# Tuning an antibody interface against a bacterial zinc ribbon protein

Target, a putative zinc ribbon domain-containing protein from bacteria, possibly a single domain of it: MDFCQSCGMPLENPGDHGTGSDGGIDNDYWCHCLVAGRFTEPDITMEEMIDKVVGYMENHADIPKGQARPMLVTFMPTLKRWKGEGYFPPTLKHKN

Starting antibody Fv, with heavy (HC) and light (LC) variable domains: VH: QVQLQESGPGLVKPSETLSLTCTVSGGKVLWNVLSWIRQPPGKGLEWIGYILLRRITKYNPSLRSRVTISVDTSKNQFSLKLSSVTAADTAVYYCARGWLTEYGYPSYLDIWGQGTMVTVSS VL: DIQMTQSPSSLSASVGDRVTITCQASQDVDGTVNWYQQKPGKAPKLLIYDASNLHTGVPSRFSGSGSGTDFTFTISSLQPEDIATYYCQQVTDENSTFGLGTKVDIK

The predicted pose of the binder on its target:
């Protein structure tokens, strides 16, 4: 199972894939994230993307309540789009 | 109701690889924080590691060079491989489901398998 | 690595007694300490999570408290079915560490 490298959406079917600058199928991104080699939301921050995807997951996935955000906080920084953003893990003092 | 069941060989020879599988029912392996824990006979619990979203892993530093945890979403299973075993790896092995803190770290383990005894012996 | 020092290693008490078990972390772990009960031949069972939260279905005689480095688990009135070994667990971004356990017996 592959994941969109921008939003983390599972890419389960061939039609889920976005398109490159040549119009060909892109293997890394979801069709609503990448069109013709360009991000549909080029200025969105990683934190804003997390907020957006949390809302979607809570309504459309079988995820226990309150677990979508912790999963995305861990997962989103590993995606190709966000690795170069200067991400730092949350400051862990074990409780804040 | 999520349930977990360990399976695998009960006897492994020294220097070989210990390989266990945990079957998840009543929930999807992808959406659960899944851990392996072991307990040598008569001793305490030792965390081995966890996997999240089939790709994010963290391992106990003392075991990290020998441990691989992986997921098979099509079978709704996750697995432990521990290489180069010795008698010190003899233990009951548990799989467990847990939850994350708000910061994305594993917290508590609320569902455990029954455990499976693995003996490392010639 | 964070070390968890759990005390005592064993204790015996009478039915109805208040039992107290402590765990001390080598570093500040906030409220990410959990408590488990394990009976012989059985898997551990979660009792208390995040220092003080009672897990669903756990009797109210069990409680936890503490923060920082010092954590306490209490059985307010020991019952015969509470004979078990109890473990604390802490979690950080790098590791998870269990205490060595406290064996609780009835006199």
């Amino acid at each position: 199972m592959d994941f969109c490298q921008s939003c983390g959406m599972p890419l389960e079917n061939p039609g889920d894939h976005g398109t490159g600058s040549d119009g060909g199928i892109d293997n890394d991104y979801w069709c609503h994230c990448l069109v013709a080699g360009r991000f549909t939301e080029p200025d969105i921050t990683m934190e804003e993307m997390i907020d957006k995807v949390v809302g979607y997951m809570e309504n459309h996935a079988d995820i226990p309540k309150g677990q979508a955000r912790p999963m995305l906080v861990t997962f989103m920084p590993t995606l190709k789009r966000w690795k170069g953003e200067g991400y730092f893990p949350p400051t862990l003092k074990h409780k804040n | 109701q999520v349930q977990l069941q360990e399976s695998g060989p009960g006897l492994v020879k020294p220097s070989e690889t210990l390989s266990l599988t945990c079957t998840v029912s009543g929930g999807k392996v992808l959406w659960n924080v899944l851990s392996w824990i072991r307990q040598p006979p008569g001793k305490g619990l030792e965390w081995i590691g966890y996997i999240l979203l089939r790709r994010i892993t963290k391992y106990n530093p003392s075991l990290r060079s020998r441990v691989t945890i992986s997921v098979d979403t099509s079978k709704n299973q996750f697995s432990l491989k521990l290489s180069s075993v010795t008698a010190a790896d003899t233990a009951v092995y548990y799989c467990a489901r847990g939850w994350l803190t708000e910061y994305g770290y594993p917290s508590y383990l609320d569902i455990w398998g029954q455990g499976t005894m693995v003996t490392v012996s010639s | 690595d964070i070390q968890m020092t759990q005390s005592p290693s064993s204790l015996s008490a009478s039915v109805g007694d208040r039992v107290t078990i402590t765990c001390q972390a080598s570093q500040d772990v906030d409220g990410t300490v959990n408590w488990y009960q394990q009976k012989p031949g059985k898997a551990p069972k979660l009792l208390i999570y995040d220092a003080s939260n009672l897990h669903t279905g756990v009797p109210s005689r069990f409680s936890g408290s503490g923060s920082g480095t010092d954590f306490t688990f209490t059985i307010s009135s020991l019952q015969p079915e509470d004979i078990a070994t109890y473990y604390c667990q802490q979690v950080t971004d790098e590791n998870s560490t269990f205490g060595l356990g406290t064996k609780v017996d009835i006199k």

The site is largely hydrophobic, combining the target's N-terminal M1 and F3, a loop bearing I63 and P64, and helical residues M57, Q67, P70, M71, T74 and F75. The three HC CDR loops cover this surface. Numbering is sequential along each chain, and residues without an HC or LC label belong to the target. All structures and outcomes here are computed predictions, so real binding may differ.

## 1. HC R54K/I56L

HC R54K/I56L leaves predicted binding about the same, and the starting design remains the running best. HC R54 hydrogen-bonds to the M1 backbone and packs against M1 and F3. In a shifted pose, the lysine keeps F3 and forms a salt bridge with D2 instead, while leucine at HC 56 covers T74 and F75 as isoleucine does. One polar contact seems to substitute for another.

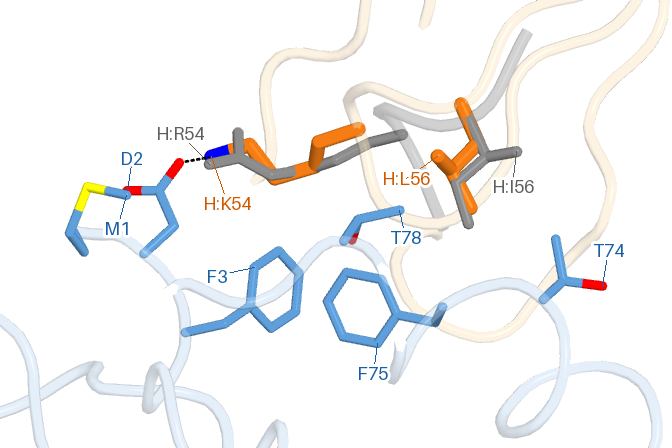
HC R54K/I56L near target M1, D2, F3, T74, F75 and T78, with old side chains gray, new ones orange and target residues blue. Throughout, dashed lines are the polar contacts of just the one model drawn; a bond that most other predictions lack is treated as absent in the text.

## 2. HC Y103S/Y105I and LC G31L

HC Y103S/Y105I with LC G31L comes out behind in the prediction. HC Y103 in CDR-H3 rests against P90, whereas the other two positions have no steady contact. The variant cannot be placed reliably, so its new contacts are unknown. Losing the aromatic ring against proline is one plausible cause.

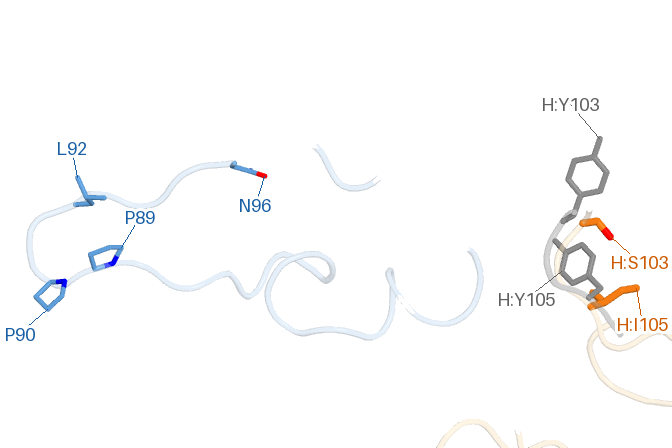
HC Y103S/Y105I with target P89, P90, L92 and N96.

## 3. HC W31I and LC D30N/D93Y

With HC W31I and LC D30N/D93Y, predicted binding is weaker. HC W31 in CDR-H1 spans M57 and I63, and neither LC aspartate holds a contact. No dependable pose emerges. Isoleucine is still hydrophobic but may be too short to span the patch, although the LC mutations could also contribute.

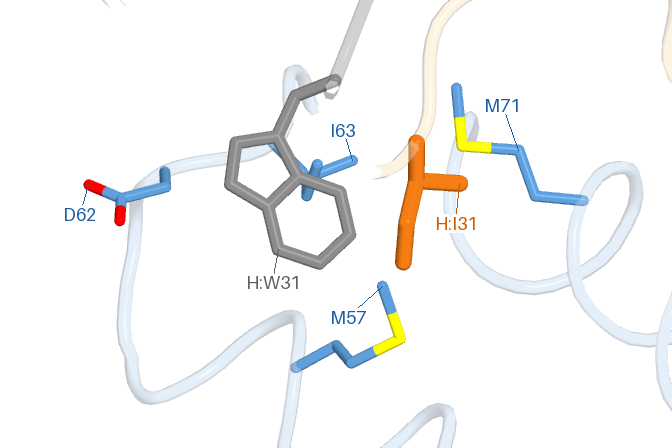
HC W31I with target M57, D62, I63 and M71.

## 4. HC L100S and LC D30R/G31P

HC L100S with LC D30R/G31P gives a predicted loss. HC L100 in CDR-H3 hydrogen-bonds to Q67 through its backbone and lies against P70 and M71. Serine could keep that bond but offers little nonpolar surface, which may explain why the pose becomes uncertain. The LC positions lack steady contacts, though proline could reshape their loop.

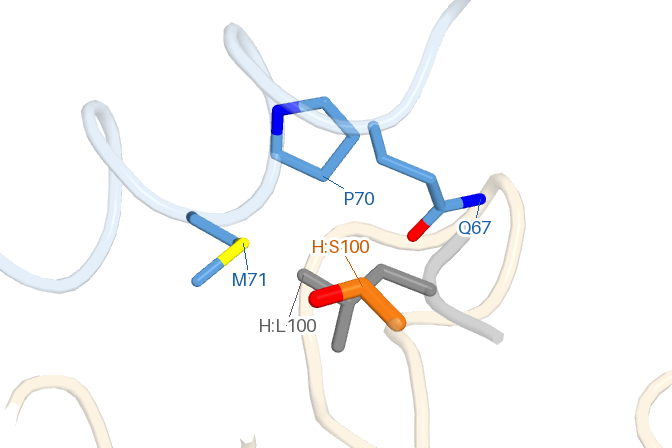
HC L100S with target Q67, P70 and M71.

## 5. HC G104K/Y105F and LC T92Y

The modelled interaction gets weaker with HC G104K/Y105F and LC T92Y. Of the three positions, only HC G104 engages the target, through a backbone hydrogen bond to T74. Glycine permits close approach and unusual backbone angles, and lysine may prevent either. With no reliable pose for the variant, this remains an inference.

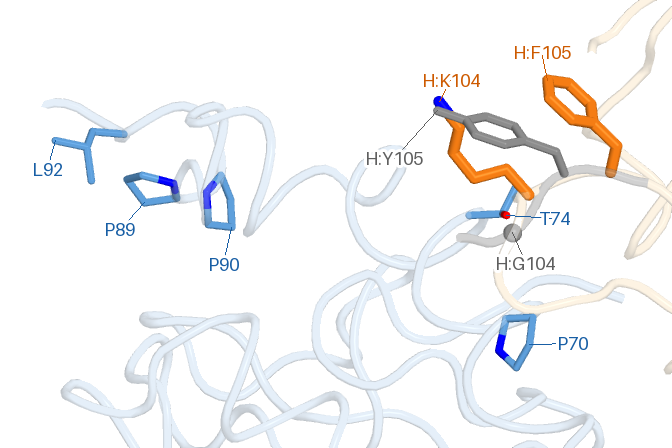
HC G104K/Y105F with target P70, T74, P89, P90 and L92.

## 6. HC L53T and LC D28E

HC L53T with LC D28E is predicted to impair binding. HC L53 in CDR-H2 packs against F75, while LC D28 has no steady partner. The variant's placement is unresolved, but the shorter, more polar threonine probably covers a phenylalanine ring less well.

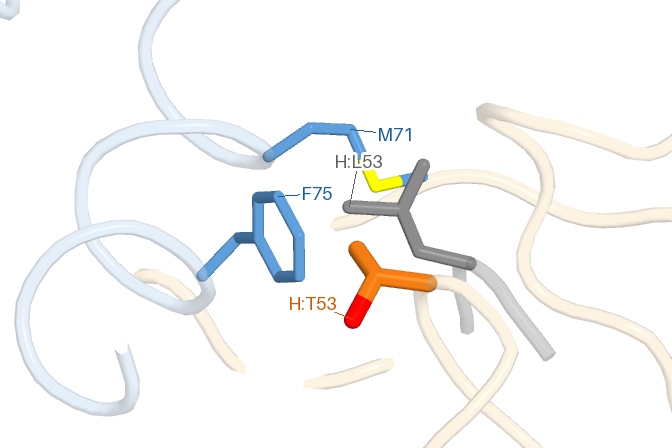
HC L53T with target M71 and F75.

## 7. HC L53M/R54E

HC L53M/R54E yields a predicted gain and becomes the running best. Where leucine reaches only F75, the longer, flexible HC M53 touches both F3 and F75. HC E54 gives up F3 but keeps the packing on M1 and the hydrogen bond to its backbone, so positive charge appears dispensable here. HC I56 also gains T78.

In this design, HC R55 adds F3 and a hydrogen bond to the M1 backbone to its F75 contact. Bridging the two phenylalanines is a plausible source of the gain, but neither mutation is tested alone.

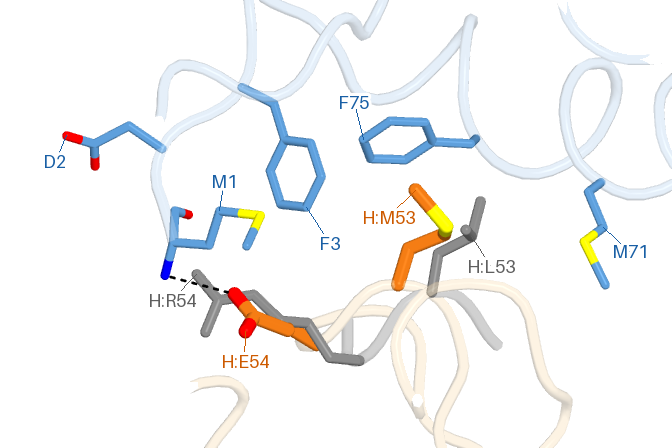
HC L53M/R54E with target M1, D2, F3, M71 and F75.

## 8. HC E54T/Y103D and LC A51V

HC E54T/Y103D with LC A51V produces a large predicted loss, with no credible pose. Threonine may be too short to reach M1 as HC E54 does. HC Y103, which lies against L92 in the running best, becomes a charged residue poorly suited to a leucine neighbor. LC A51 has no steady contact to lose.

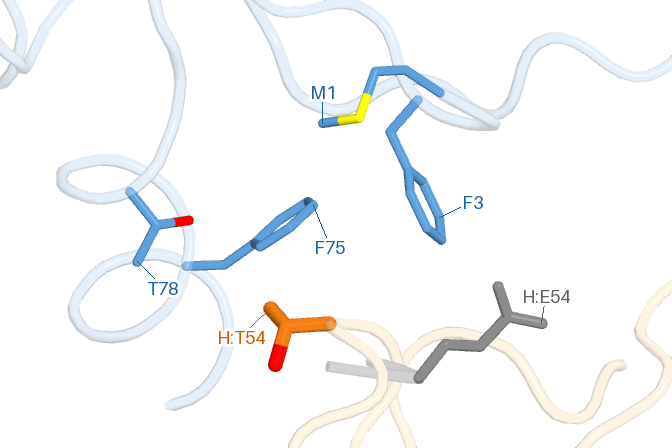
HC E54T with target M1, F3, F75 and T78.

## 9. HC M53L/R55E/Y103D

Predicted binding is far weaker with HC M53L/R55E/Y103D. The variant restores the leucine that previously reached F75 alone, replaces the arginine contacting M1, F3 and F75, and removes the ring beside L92. Glutamate cannot donate hydrogen bonds as arginine does. The complex is too uncertain to show which change matters most.

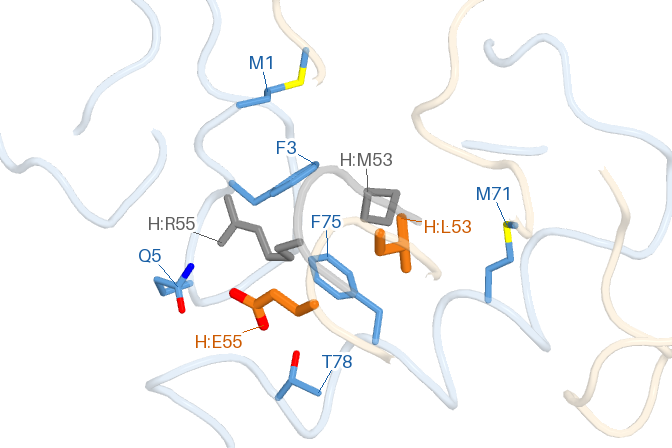
HC M53L/R55E with target M1, F3, Q5, M71, F75 and T78.

## 10. HC L30N/R55L/L100V

HC L30N/R55L/L100V comes out far behind in the prediction, without a settled pose. Asparagine puts a polar group where HC L30 meets M1 and F3. Leucine at HC 55 has no side-chain donor for the M1 backbone, and valine at HC 100 has less reach toward P70 and M71. These costs may accumulate.

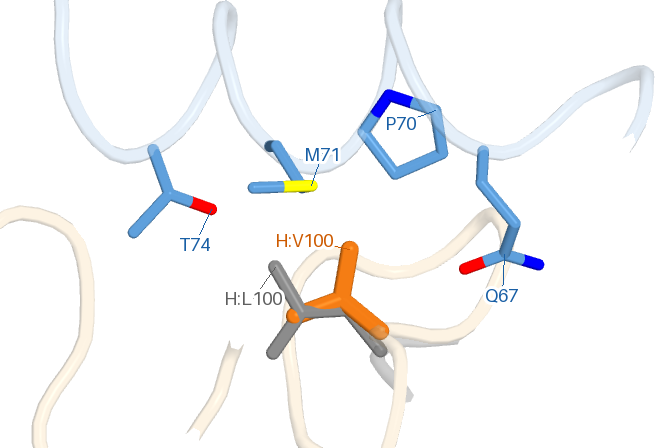
HC L100V with target Q67, P70, M71 and T74.

## 11. HC M53F/T101D

HC M53F/T101D is a predicted loss. A rigid ring may fit against F3 and F75 less easily than methionine's flexible chain. HC T101 only grazes P70, but aspartate introduces charge near that nonpolar residue. The model finds no convincing arrangement, and either mutation could be responsible.

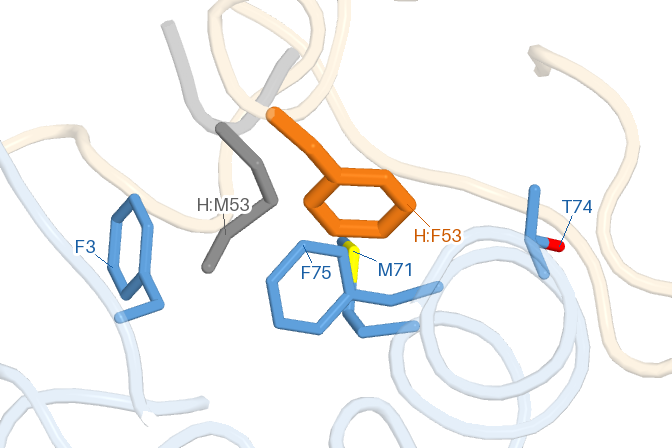
HC M53F with target F3, M71, T74 and F75.

## 12. HC R55K/I56T

With HC R55K/I56T, the modelled interaction gets weaker and the pose becomes doubtful. Lysine retains the charge but lacks the flat, hydrogen-bonding guanidinium of HC R55, which contacts M1, F3 and F75. Threonine reduces the nonpolar surface that HC I56 presents to T74, F75 and T78. Since leucine is tolerated at HC 56 in variant 1, hydrophobicity may matter more there than exact shape.

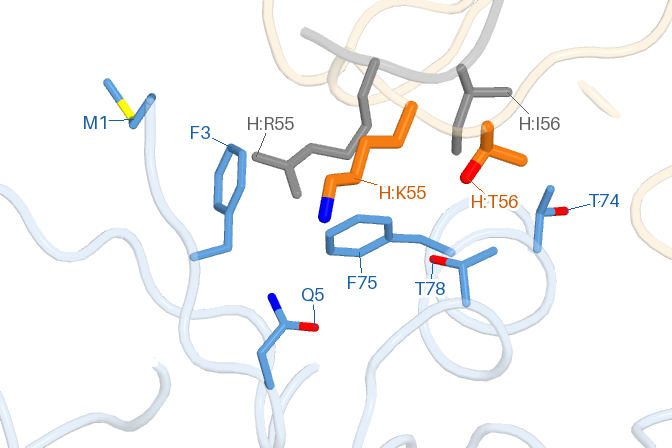
HC R55K/I56T with target M1, F3, Q5, T74, F75 and T78.

## 13. HC W31S/Y105R

HC W31S/Y105R is predicted to weaken binding. In the running best, HC W31 lies against M57 and M71, while HC Y105 has no steady contact. No trustworthy pose results, but serine would probably leave both methionines uncovered, making it the likelier cause.

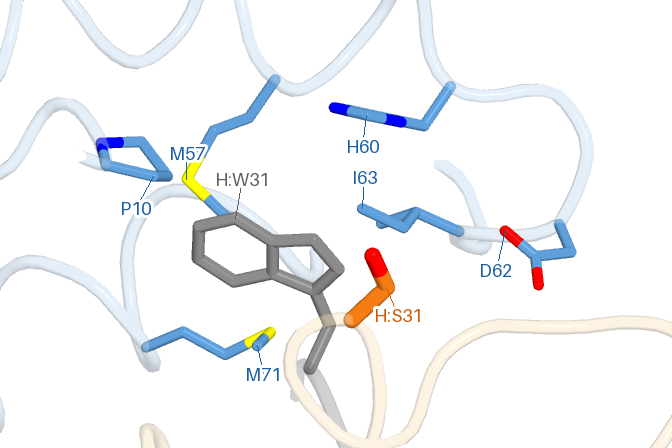
HC W31S with target P10, M57, H60, D62, I63 and M71.

## 14. HC W31R/E102R

HC W31R/E102R brings no clear change in predicted binding and is not carried forward. HC R31 keeps tryptophan's contacts with M57 and M71 and adds I63, while HC M53 gains M71. HC 102 only brushes P70 with either charge. Arginine's long side chain seems to supply the reach that isoleucine and serine lack at HC 31.

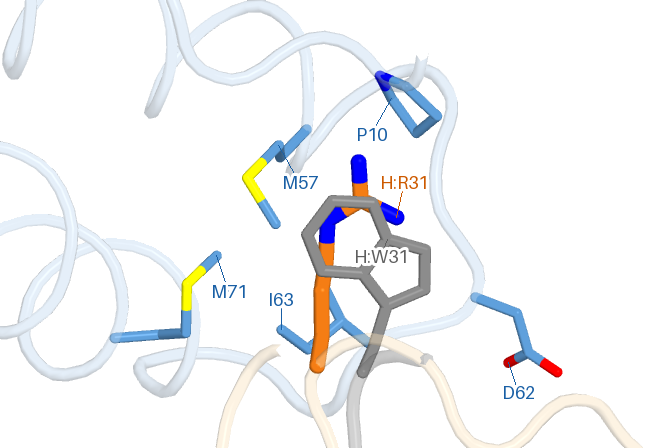
HC W31R with target P10, M57, D62, I63 and M71.

## 15. HC L52T/T101I

HC L52T/T101I is predicted to impair binding severely. HC L52 in CDR-H2 sits against M71 and T74, where threonine would offer less hydrophobic bulk. Isoleucine at HC 101 enlarges a residue that only skims P70 and could disturb CDR-H3. The variant has no dependable pose with which to separate these possibilities.

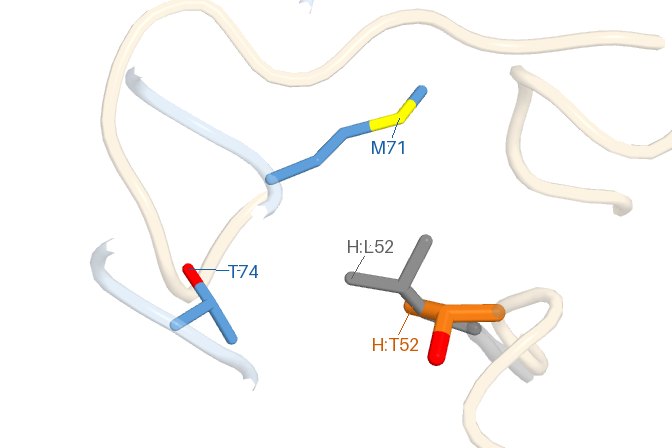
HC L52T with target M71 and T74, with the variant superimposed on the earlier design's pose.

## 16. HC K58N/G98L/Y105R

HC K58N/G98L/Y105R gives a large predicted gain and becomes the running best. None of the original residues holds a steady contact, and among their replacements only HC L98 touches the target, lightly, at Q67. The pose shifts, however, and CDR-H1 gains contacts: HC W31 with D62, HC N32 with P64, and HC V33 with M71.

Direct contacts at the mutated positions do not explain the result. Leucine in place of glycine might stiffen or reposition CDR-H3, but no mutation can be credited alone. HC Y105R also occurs in variant 13, where it accompanies a predicted loss.

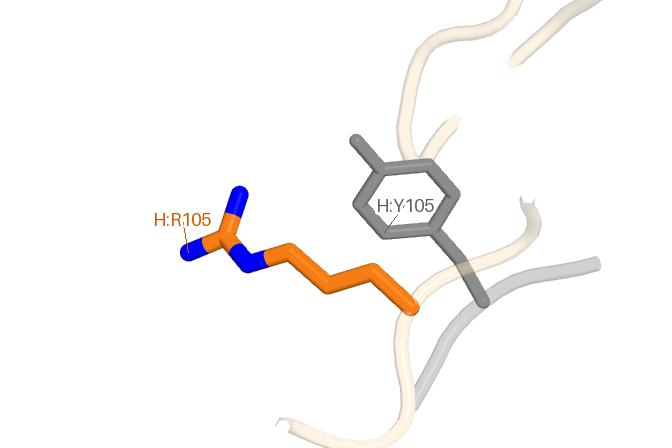
HC Y105R, with no target residue close enough to be drawn.

## What the predictions favor

The best design overall is variant 16, which carries HC L53M/R54E/K58N/G98L/Y105R and an unchanged LC. Its interface is modelled with confidence, and its predicted binding is far stronger than that of the starting design.

Final sequence: VH: QVQLQESGPGLVKPSETLSLTCTVSGGKVLWNVLSWIRQPPGKGLEWIGYILMERITNYNPSLRSRVTISVDTSKNQFSLKLSSVTAADTAVYYCARLWLTEYGRPSYLDIWGQGTMVTVSS VL: DIQMTQSPSSLSASVGDRVTITCQASQDVDGTVNWYQQKPGKAPKLLIYDASNLHTGVPSRFSGSGSGTDFTFTISSLQPEDIATYYCQQVTDENSTFGLGTKVDIK

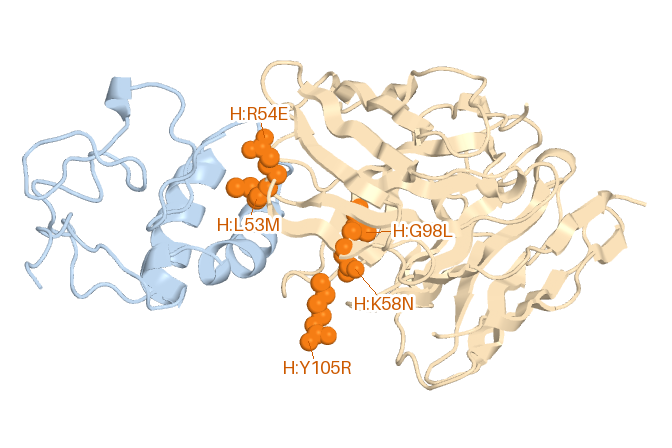
The final complex, with the target pale blue, the binder pale orange and side chains that differ from the start as orange spheres.

The predictions favor broad nonpolar coverage, secured by hydrogen bonds involving backbone atoms. Around M1, F3 and F75, they favor leucine at HC 30, flexible methionine at HC 53, a long polar residue at HC 54 and arginine at HC 55. The helical surface from M71 to T78 suits aliphatic residues at HC 52 and 56, and the M57 and I63 patch suits a large side chain at HC 31. In CDR-H3, HC W99 covers P64 and Q67, HC L100 covers P70 and M71, and the backbones of HC L100 and G104 bond to Q67 and T74.

Changes to avoid are short or small polar replacements at these packing positions, loss of HC R55 or Y103, and a bulky residue at HC 104, though each is tested only alongside other mutations. Positions with no direct contact also deserve attention, since changing them can shift the pose and strengthen predicted binding.